# A nanobody against the adapter protein ClpS

ClpS, here from the Rhizobium/Agrobacterium group, is an adapter that delivers proteins to the ATP-dependent Clp protease.

Target sequence: MANQVGLKQQTATKPKVERPKLYKVLLHNDDYTPREFVVLVLKVVFRMGEEASQKVMITAHRMGSCVVVVCPKDVAETKVTEAMDLAKDAEFPLMFTAEPEE

Starting nanobody: QVQLVESGGGSVQAGGSLRLSCAASGSIYIILIMGWYRQAPGKQRELVAAIIPDVPPKYADFVKGRFTISRDNAKNTVYLQMNSLKPEDTAVYYCKASVILSGSTEPYTRYWGQGTQVTVSS

Predicted structure:
């Protein structure tokens, strides 16, 4: 009888753990959404203070867009959805996007 | 919880007026948006008017100055004064509110009323 030495191949027994990638949430300018409503959305959905909200709104107006927050993907997508759903309730074309931070 | 109760619907002749009311009750901290939508048979629900704190009221293009939205903050009640009514205004009118609930961690929550019928005869 031949003895078989147990040869064990070492395999990874747990998945590779990766840190969550960060995403930028961008506010985009449009010509139809009132400035006061943009500020309201920033304060309610993104919990920004009055001054910070005004600065982000003004920057988006001047530059076409402005970074609102950098956060994990799931949080960014949730915030974008909440913000745009609030705007949809008043039929404003307000636009937020989430894109990876490099 | 929040409840929206519409009232003031009914039948009128073309050219007539109606005033709709929507009272919000419940655990409300702040009302962010409150307004009216309508749905005629075979059509999609469409915005009529919305009132937002510190923002000029939003009106749909078909309103053309005939309707006025207003709010009584003390009563958490929104009104839609509808003048110069046309048969095309015949629809079920729904109140909608986006609110911050007292003690909630959600940024806001949305509620609909049950709807009130408006019928405008020729």
């Amino acid at each position: 009888m031949a003895n078989q030495v147990g040869l064990k191949q070492q395999t990874a027994t747990k998945p590779k753990v990766e840190r969550p990638k960060l995403y930028k949430v961008l506010l985009h300018n449009d010509d139809y959404t009132p400035r006061e409503f943009v500020v309201l959305v920033l304060k309610v959905v993104f919990r920004m203070g009055e001054e910070a909200s005004q600065k982000v709104m003004i920057t988006a107006h001047r530059m076409g867009s402005c970074v609102v927050v950098v956060c994990p993907k799931d949080v960014a997508e949730t915030k974008v959805t909440e913000a745009m759903d609030l705007a949809k309730d008043a039929e404003f074309p307000l636009m937020f996007t989430a894109e990876p931070e490099e | 919880q929040v409840q929206l109760v519409e009232s003031g619907g009914g039948s009128v002749q073309a050219g007539g007026s109606l005033r709709l009311s929507c009272a919000a009750s419940g655990s409300i901290y702040i009302i962010l948006i409150m307004g009216w939508y309508r749905q005629a048979p075979g059509k999609q629900r469409e915005l009529v008017a919305a009132i937002i704190p510190d923002v000029p009221p939003k009106y749909a293009d078909f309103v053309k100055g005939r309707f006025t939205i207003s709010r009584d903050n003390a009563k958490n009640t929104v009104y839609l004064q509808m003048n110069s009514l046309k048969p095309e205004d015949t629809a079920v009118y729904y109140c909608k509110a986006s609110v911050i609930l007292s003690g909630s961690t959600e940024p806001y929550t949305r509620y609909w009323g049950q709807g009130t019928q408006v019928t405008v005869s020729s």

The site is largely helical. Its hydrophobic surface includes Phe37, Leu40, Val44, Leu86, Ala90 and Phe92, bordered by the acidic Glu82, Asp85, Asp89 and Glu91. All three nanobody CDR loops and part of the framework meet it. Residues are numbered sequentially along each chain, without an antibody numbering scheme.

Every structure and binding change described here comes from computation, not from laboratory measurement. Each mutant is made from the best design so far and compared with it.

## L32I, D54W, K96N and I100V

This mutant ranks far worse, and the model cannot place it reliably. In the starting nanobody, Leu32 and Ile100 cover the target's Val44, Lys96 forms a salt bridge with its Asp89, and Asp54 only grazes its Glu36. Losing the charge pair or reshaping the hydrophobic cover could each be costly.

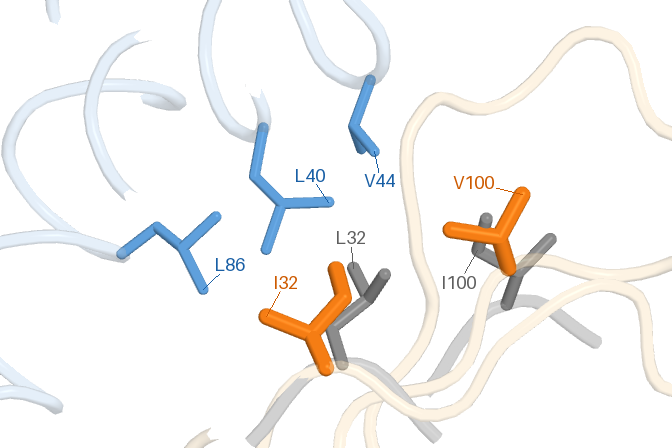
L32I and I100V near the target's Leu40, Val44 and Leu86, with old side chains gray, new ones orange and target residues blue. These views use one predicted model apiece and draw its polar contacts as dashes; the text follows the consensus of the predictions, so the two can differ.

## I52V, E106Q, P107I and Y108H

The modelled interface deteriorates sharply. Binder Val52 keeps the target's Phe37 but loses Phe92, and Ile107 gives up proline's contact with Val44. His108 lacks tyrosine's hydrogen bonds to the backbone of target Glu82 and Leu86. Gln106 removes a negative charge near Glu82, but any benefit is apparently outweighed.

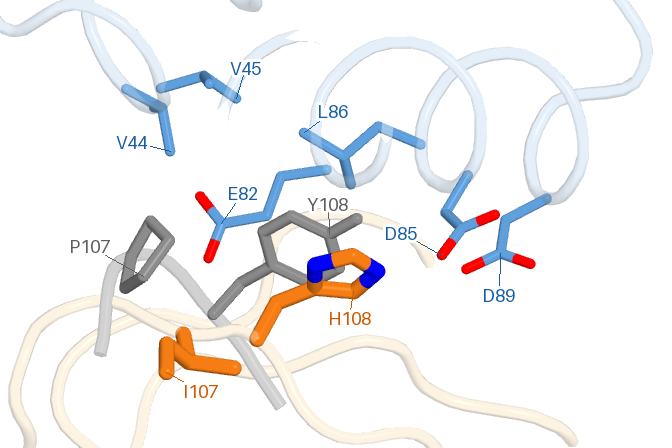
Y108H and P107I beside the target's Val44, Glu82 and Leu86.

## I52W, K58I, S98Q and I100L

These swaps bring a large predicted loss, with no dependable pose. Binder Lys58 normally hydrogen-bonds to the backbone of target Glu91, which an isoleucine side chain cannot do. Tryptophan may crowd the target's Phe37 and Phe92, and glutamine may be too long to reproduce binder Ser98's bond to Asp89. No single cause can be identified.

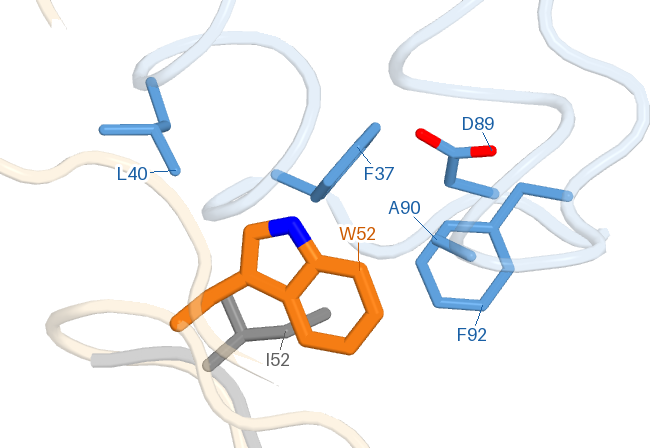
I52W among the target's Phe37, Leu40, Ala90 and Phe92.

## D54I, V55G, S98M and P107V

The mutant is predicted to bind much worse. Binder Ile54 takes over the target's Pro34, Glu36 and Phe37 from position 55, and Val107 touches Val44 and Val45 while leaving Glu82. Met98 lies against target Leu86 and Asp89 without serine's hydrogen bond. The new packing may be poor compensation for that polar contact.

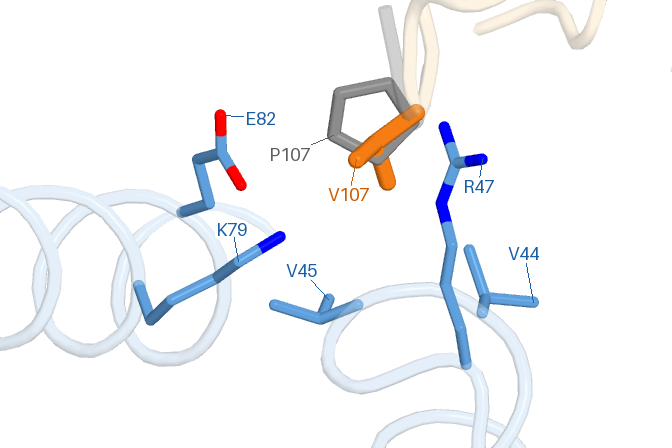
P107V near the target's Val44, Val45 and Glu82.

## T105Q and Y108M

This pair ranks far worse. Binder Gln105 still hydrogen-bonds to the target's Arg47, as threonine's backbone did. Met108 rests on target Asp85 and Leu86 but loses tyrosine's backbone bonds and its contact with Glu82. A flexible chain is plausibly a poor substitute for a ring here, though the swap is not tested alone.

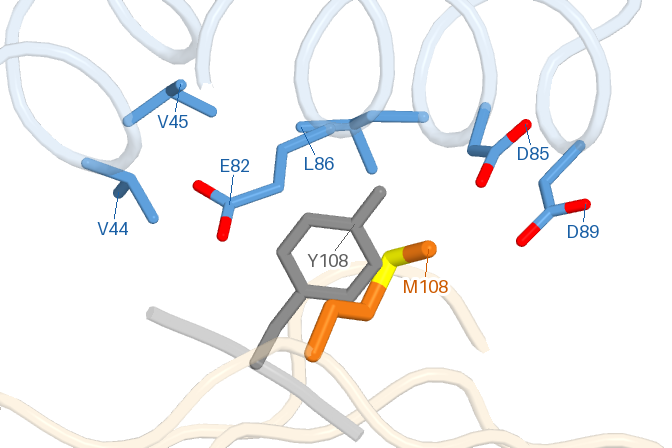
Y108M beside the target's Glu82, Asp85 and Leu86.

## I52F and T105S

The ranking is essentially unchanged, and neither swap is kept. Binder Phe52 retains the target's Phe37 and Phe92 and adds Ala90, while Ser105 lets go of Arg47. Either both changes are tolerated or their effects cancel.

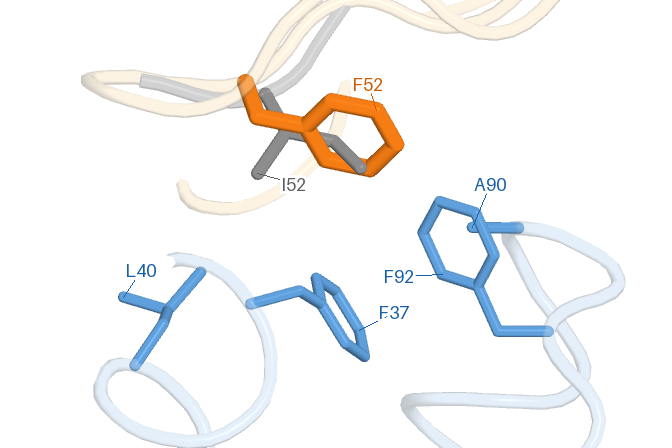
I52F among the target's Phe37, Ala90 and Phe92.

## Y108F

On its own, Y108F is predicted to destabilize the complex. The binder's ring still lies on target Leu86 and now meets Asp85 in place of Glu82, but its hydrogen bonds to the backbone of Glu82 and Leu86 disappear. The tyrosine hydroxyl therefore seems useful in this setting.

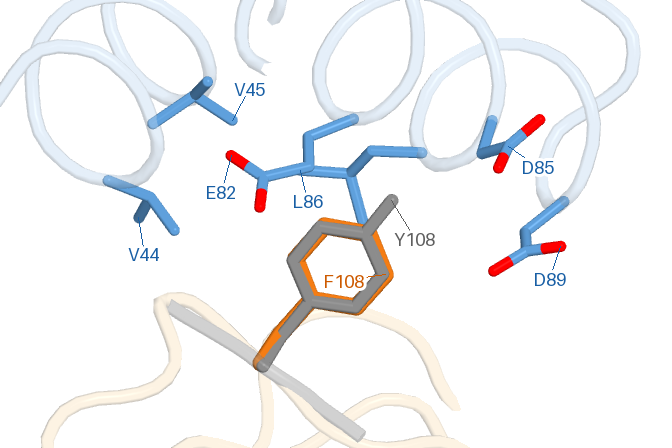
Y108F beside the target's Glu82, Asp85 and Leu86.

## G103S and Y108F

This mutant also ranks worse. Binder position 103 makes no lasting target contact as glycine or serine. Phe108 touches target Glu82, Asp85 and Leu86, again without the hydrogen bonds, so the result probably repeats the effect of Y108F alone.

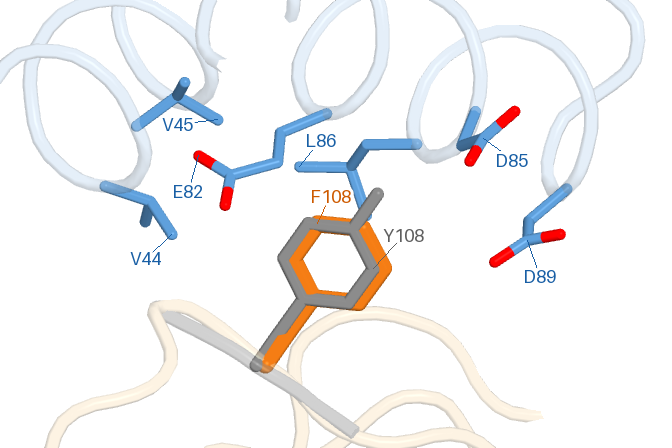
Y108F with the target's Val44, Glu82, Asp85 and Leu86.

## Y29S and R110K

The modelled interface improves, and this becomes the best design so far. Binder Arg110 formed salt bridges with target Asp85 and Asp89. Lys110 keeps the Asp89 bridge, lies against that residue and hydrogen-bonds to the Asp85 backbone. Binder Ile33 and Tyr37 also settle against Asp89. Closer packing there may explain the gain, although Y29S could contribute without touching the target.

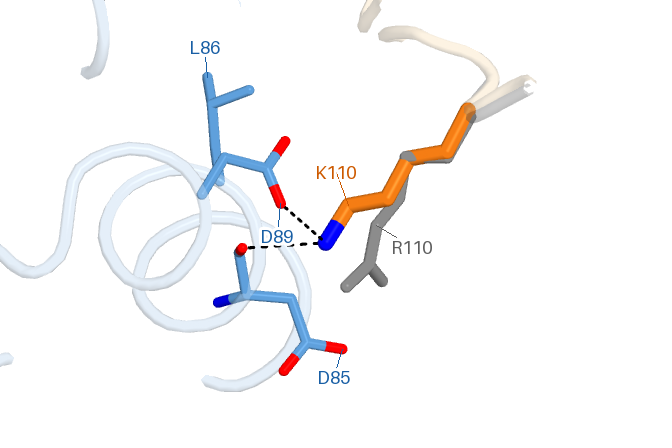
R110K near the target's Asp85, Leu86 and Asp89.

## I52V

The single swap is predicted to bind worse. One carbon shorter than isoleucine, binder Val52 reaches the target's Phe37 but no longer Phe92. Binder Val55 picks up Phe92, apparently without making up the difference. Position 52 seems to need enough length to span both rings.

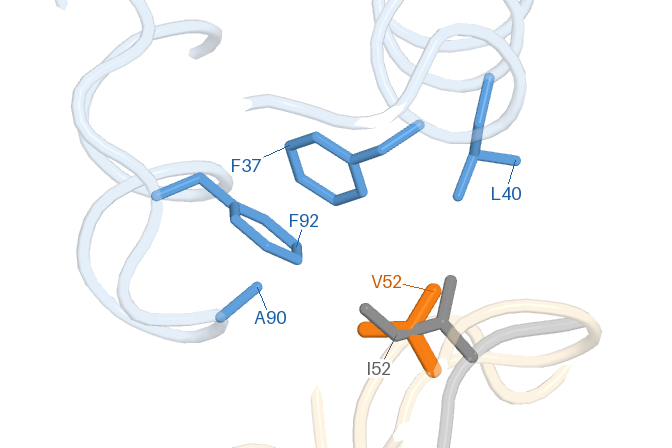
I52V near the target's Phe37 and Phe92.

## Y108E and K110F

Together these rank far worse, leaving the binding pose uncertain. Binder Glu108 replaces a packed ring with a negative charge near target Glu82 and Asp85, while Phe110 can offer Asp89 neither charge nor a side-chain hydrogen bond. Both look mismatched to this acidic edge.

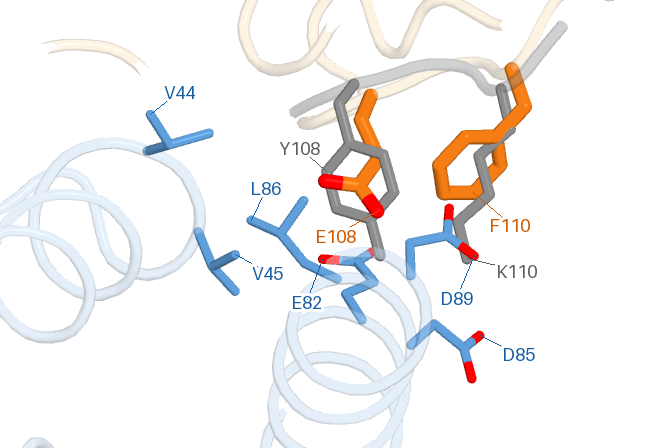
Y108E and K110F near the target's Glu82, Asp85 and Asp89.

## L32A, I33T, I52T and E106S

A large predicted loss follows, again without a trustworthy pose. Binder Leu32, Ile33 and Ile52 together covered the target's Phe37, Val44, Leu86 and Phe92, whereas Glu106 only brushed Arg47. Smaller or more polar side chains probably leave too little hydrophobic surface to bury.

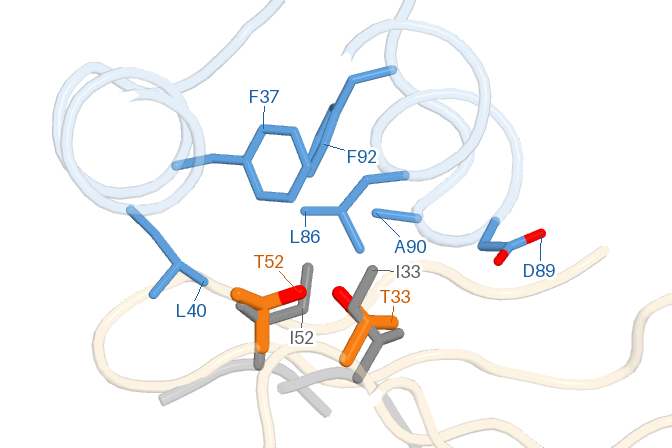
I33T and I52T near the target's Phe37, Leu86 and Phe92.

## P107Y and K110H

These swaps are predicted to destabilize the complex greatly. Binder Tyr107 loses proline's hold on target Val44 and only skims Glu82. His110 hydrogen-bonds to Asp89 but gives up the salt bridge and the Asp85 backbone bond. Replacing proline may also change the shape of CDR3, and the effects cannot be separated.

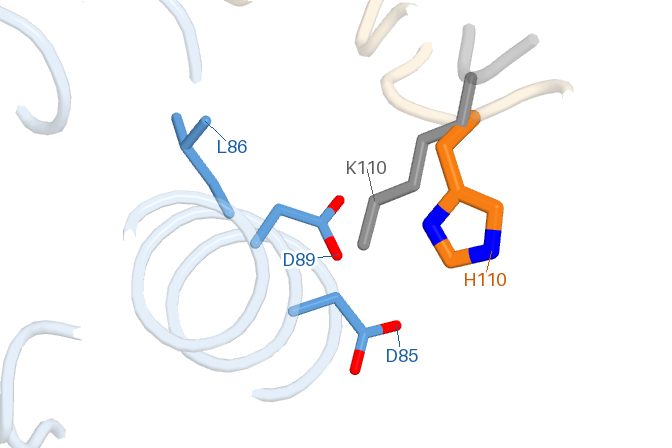
K110H near the target's Asp85, Leu86 and Asp89.

## P53L

P53L gives a predicted gain and is carried forward. Binder Pro53 had no steady partner, whereas leucine reaches the target's Leu40, and neighbouring Ile52 adds Ala90. Some contacts elsewhere lapse, including binder Ile33 with target Phe37. Covering an unused hydrophobic side chain probably outweighs them.

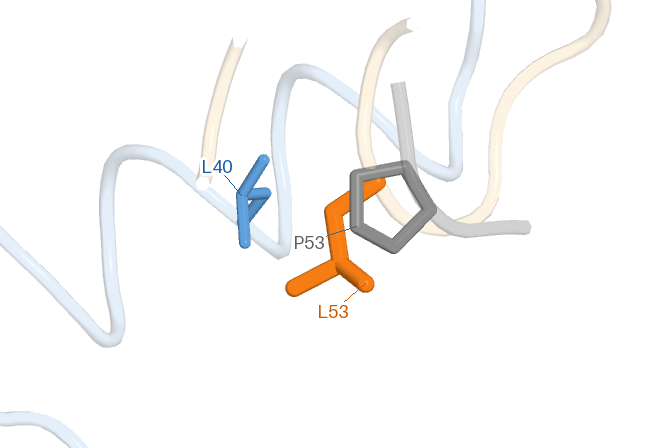
P53L beside the target's Leu40.

## Y108R

The modelled interface deteriorates severely. Binder Tyr108 lay against target Val45, Glu82 and Leu86, with hydrogen bonds to the backbone. Arg108 finds no stable contact, and binder Lys110 loses its salt bridge to Asp89. Despite the nearby acids, this position appears to need a ring more than a positive charge.

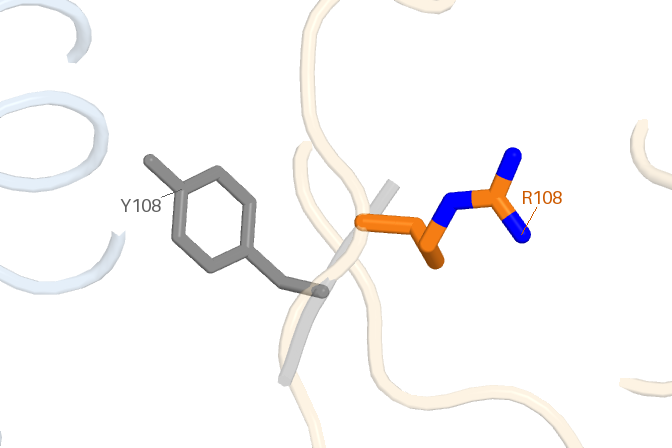
Y108R, with the previous binder superimposed on the new pose.

## I30E, T105S, Y108F and K110T

This mutant ranks better, and all four swaps are kept. Binder Thr110 trades the salt bridge to target Asp89 for a hydrogen bond and close packing, while Lys96 supplies a charge pair there. Phe108 lies against target Glu82, Asp85 and Leu86 without tyrosine's hydrogen bonds. Ser105 only brushes Arg47, and Glu30 stays off the interface. Elsewhere, binder Tyr37 gains a hydrogen bond to target Glu91, and Lys58 one to the Ala90 backbone.

Y108F ranked worse alone on the starting design, so its cost is either offset here or dependent on its neighbours. No individual swap can take the credit.

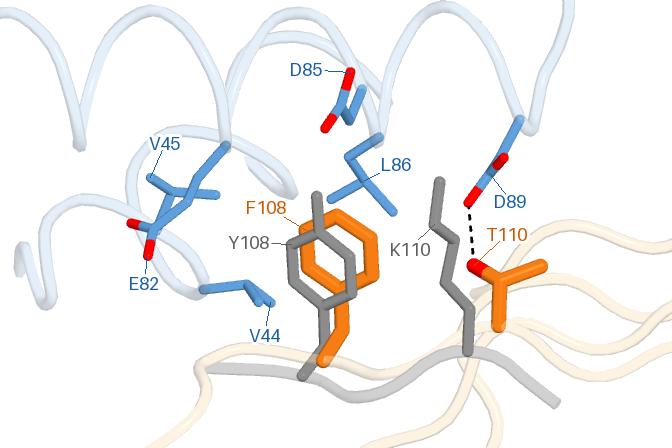
Y108F and K110T near the target's Glu82, Asp85, Leu86 and Asp89.

## The resulting design

The best design overall carries Y29S, I30E, P53L, T105S, Y108F and R110T. It is predicted to bind far better than the starting nanobody, and its interface is modelled with confidence.

Final sequence: QVQLVESGGGSVQAGGSLRLSCAASGSISEILIMGWYRQAPGKQRELVAAIILDVPPKYADFVKGRFTISRDNAKNTVYLQMNSLKPEDTAVYYCKASVILSGSSEPFTTYWGQGTQVTVSS

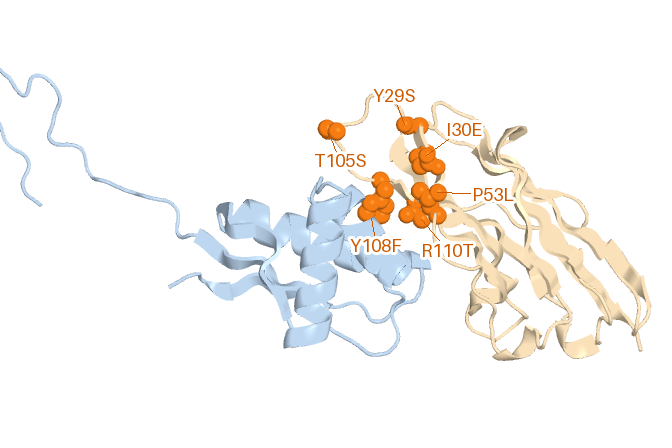
The final complex, with ClpS pale blue, the nanobody pale orange and side chains that differ from the start as orange spheres.

## What ClpS wants from a binder

The predictions favor broad hydrophobic cover. Binder position 52 needs enough reach for the target's Phe37 and Phe92, as isoleucine has and phenylalanine seems to have. Leucine at 53, against target Leu40, is the only gain traced to a single swap. Binder Leu32, Ile100 and Pro107 cover target Val44, Ile33 meets Ala90, and Val55 covers Pro34 and Phe37, though these were varied only in combinations. At binder position 108, the favored designs place tyrosine or phenylalanine against target Leu86.

The acidic edge favors hydrogen-bond donors. Binder Lys96, Ser98 and a lysine or threonine at 110 engage target Asp89, so position 110 need not be charged. Binder Tyr37 and Lys58 hold the target's Glu91 and the adjoining backbone.

The predictions argue against shortening binder position 52 or putting a charge at 108. Less directly, they discourage thinning the hydrophobic cover, replacing Pro107 or removing the donors around target Asp89.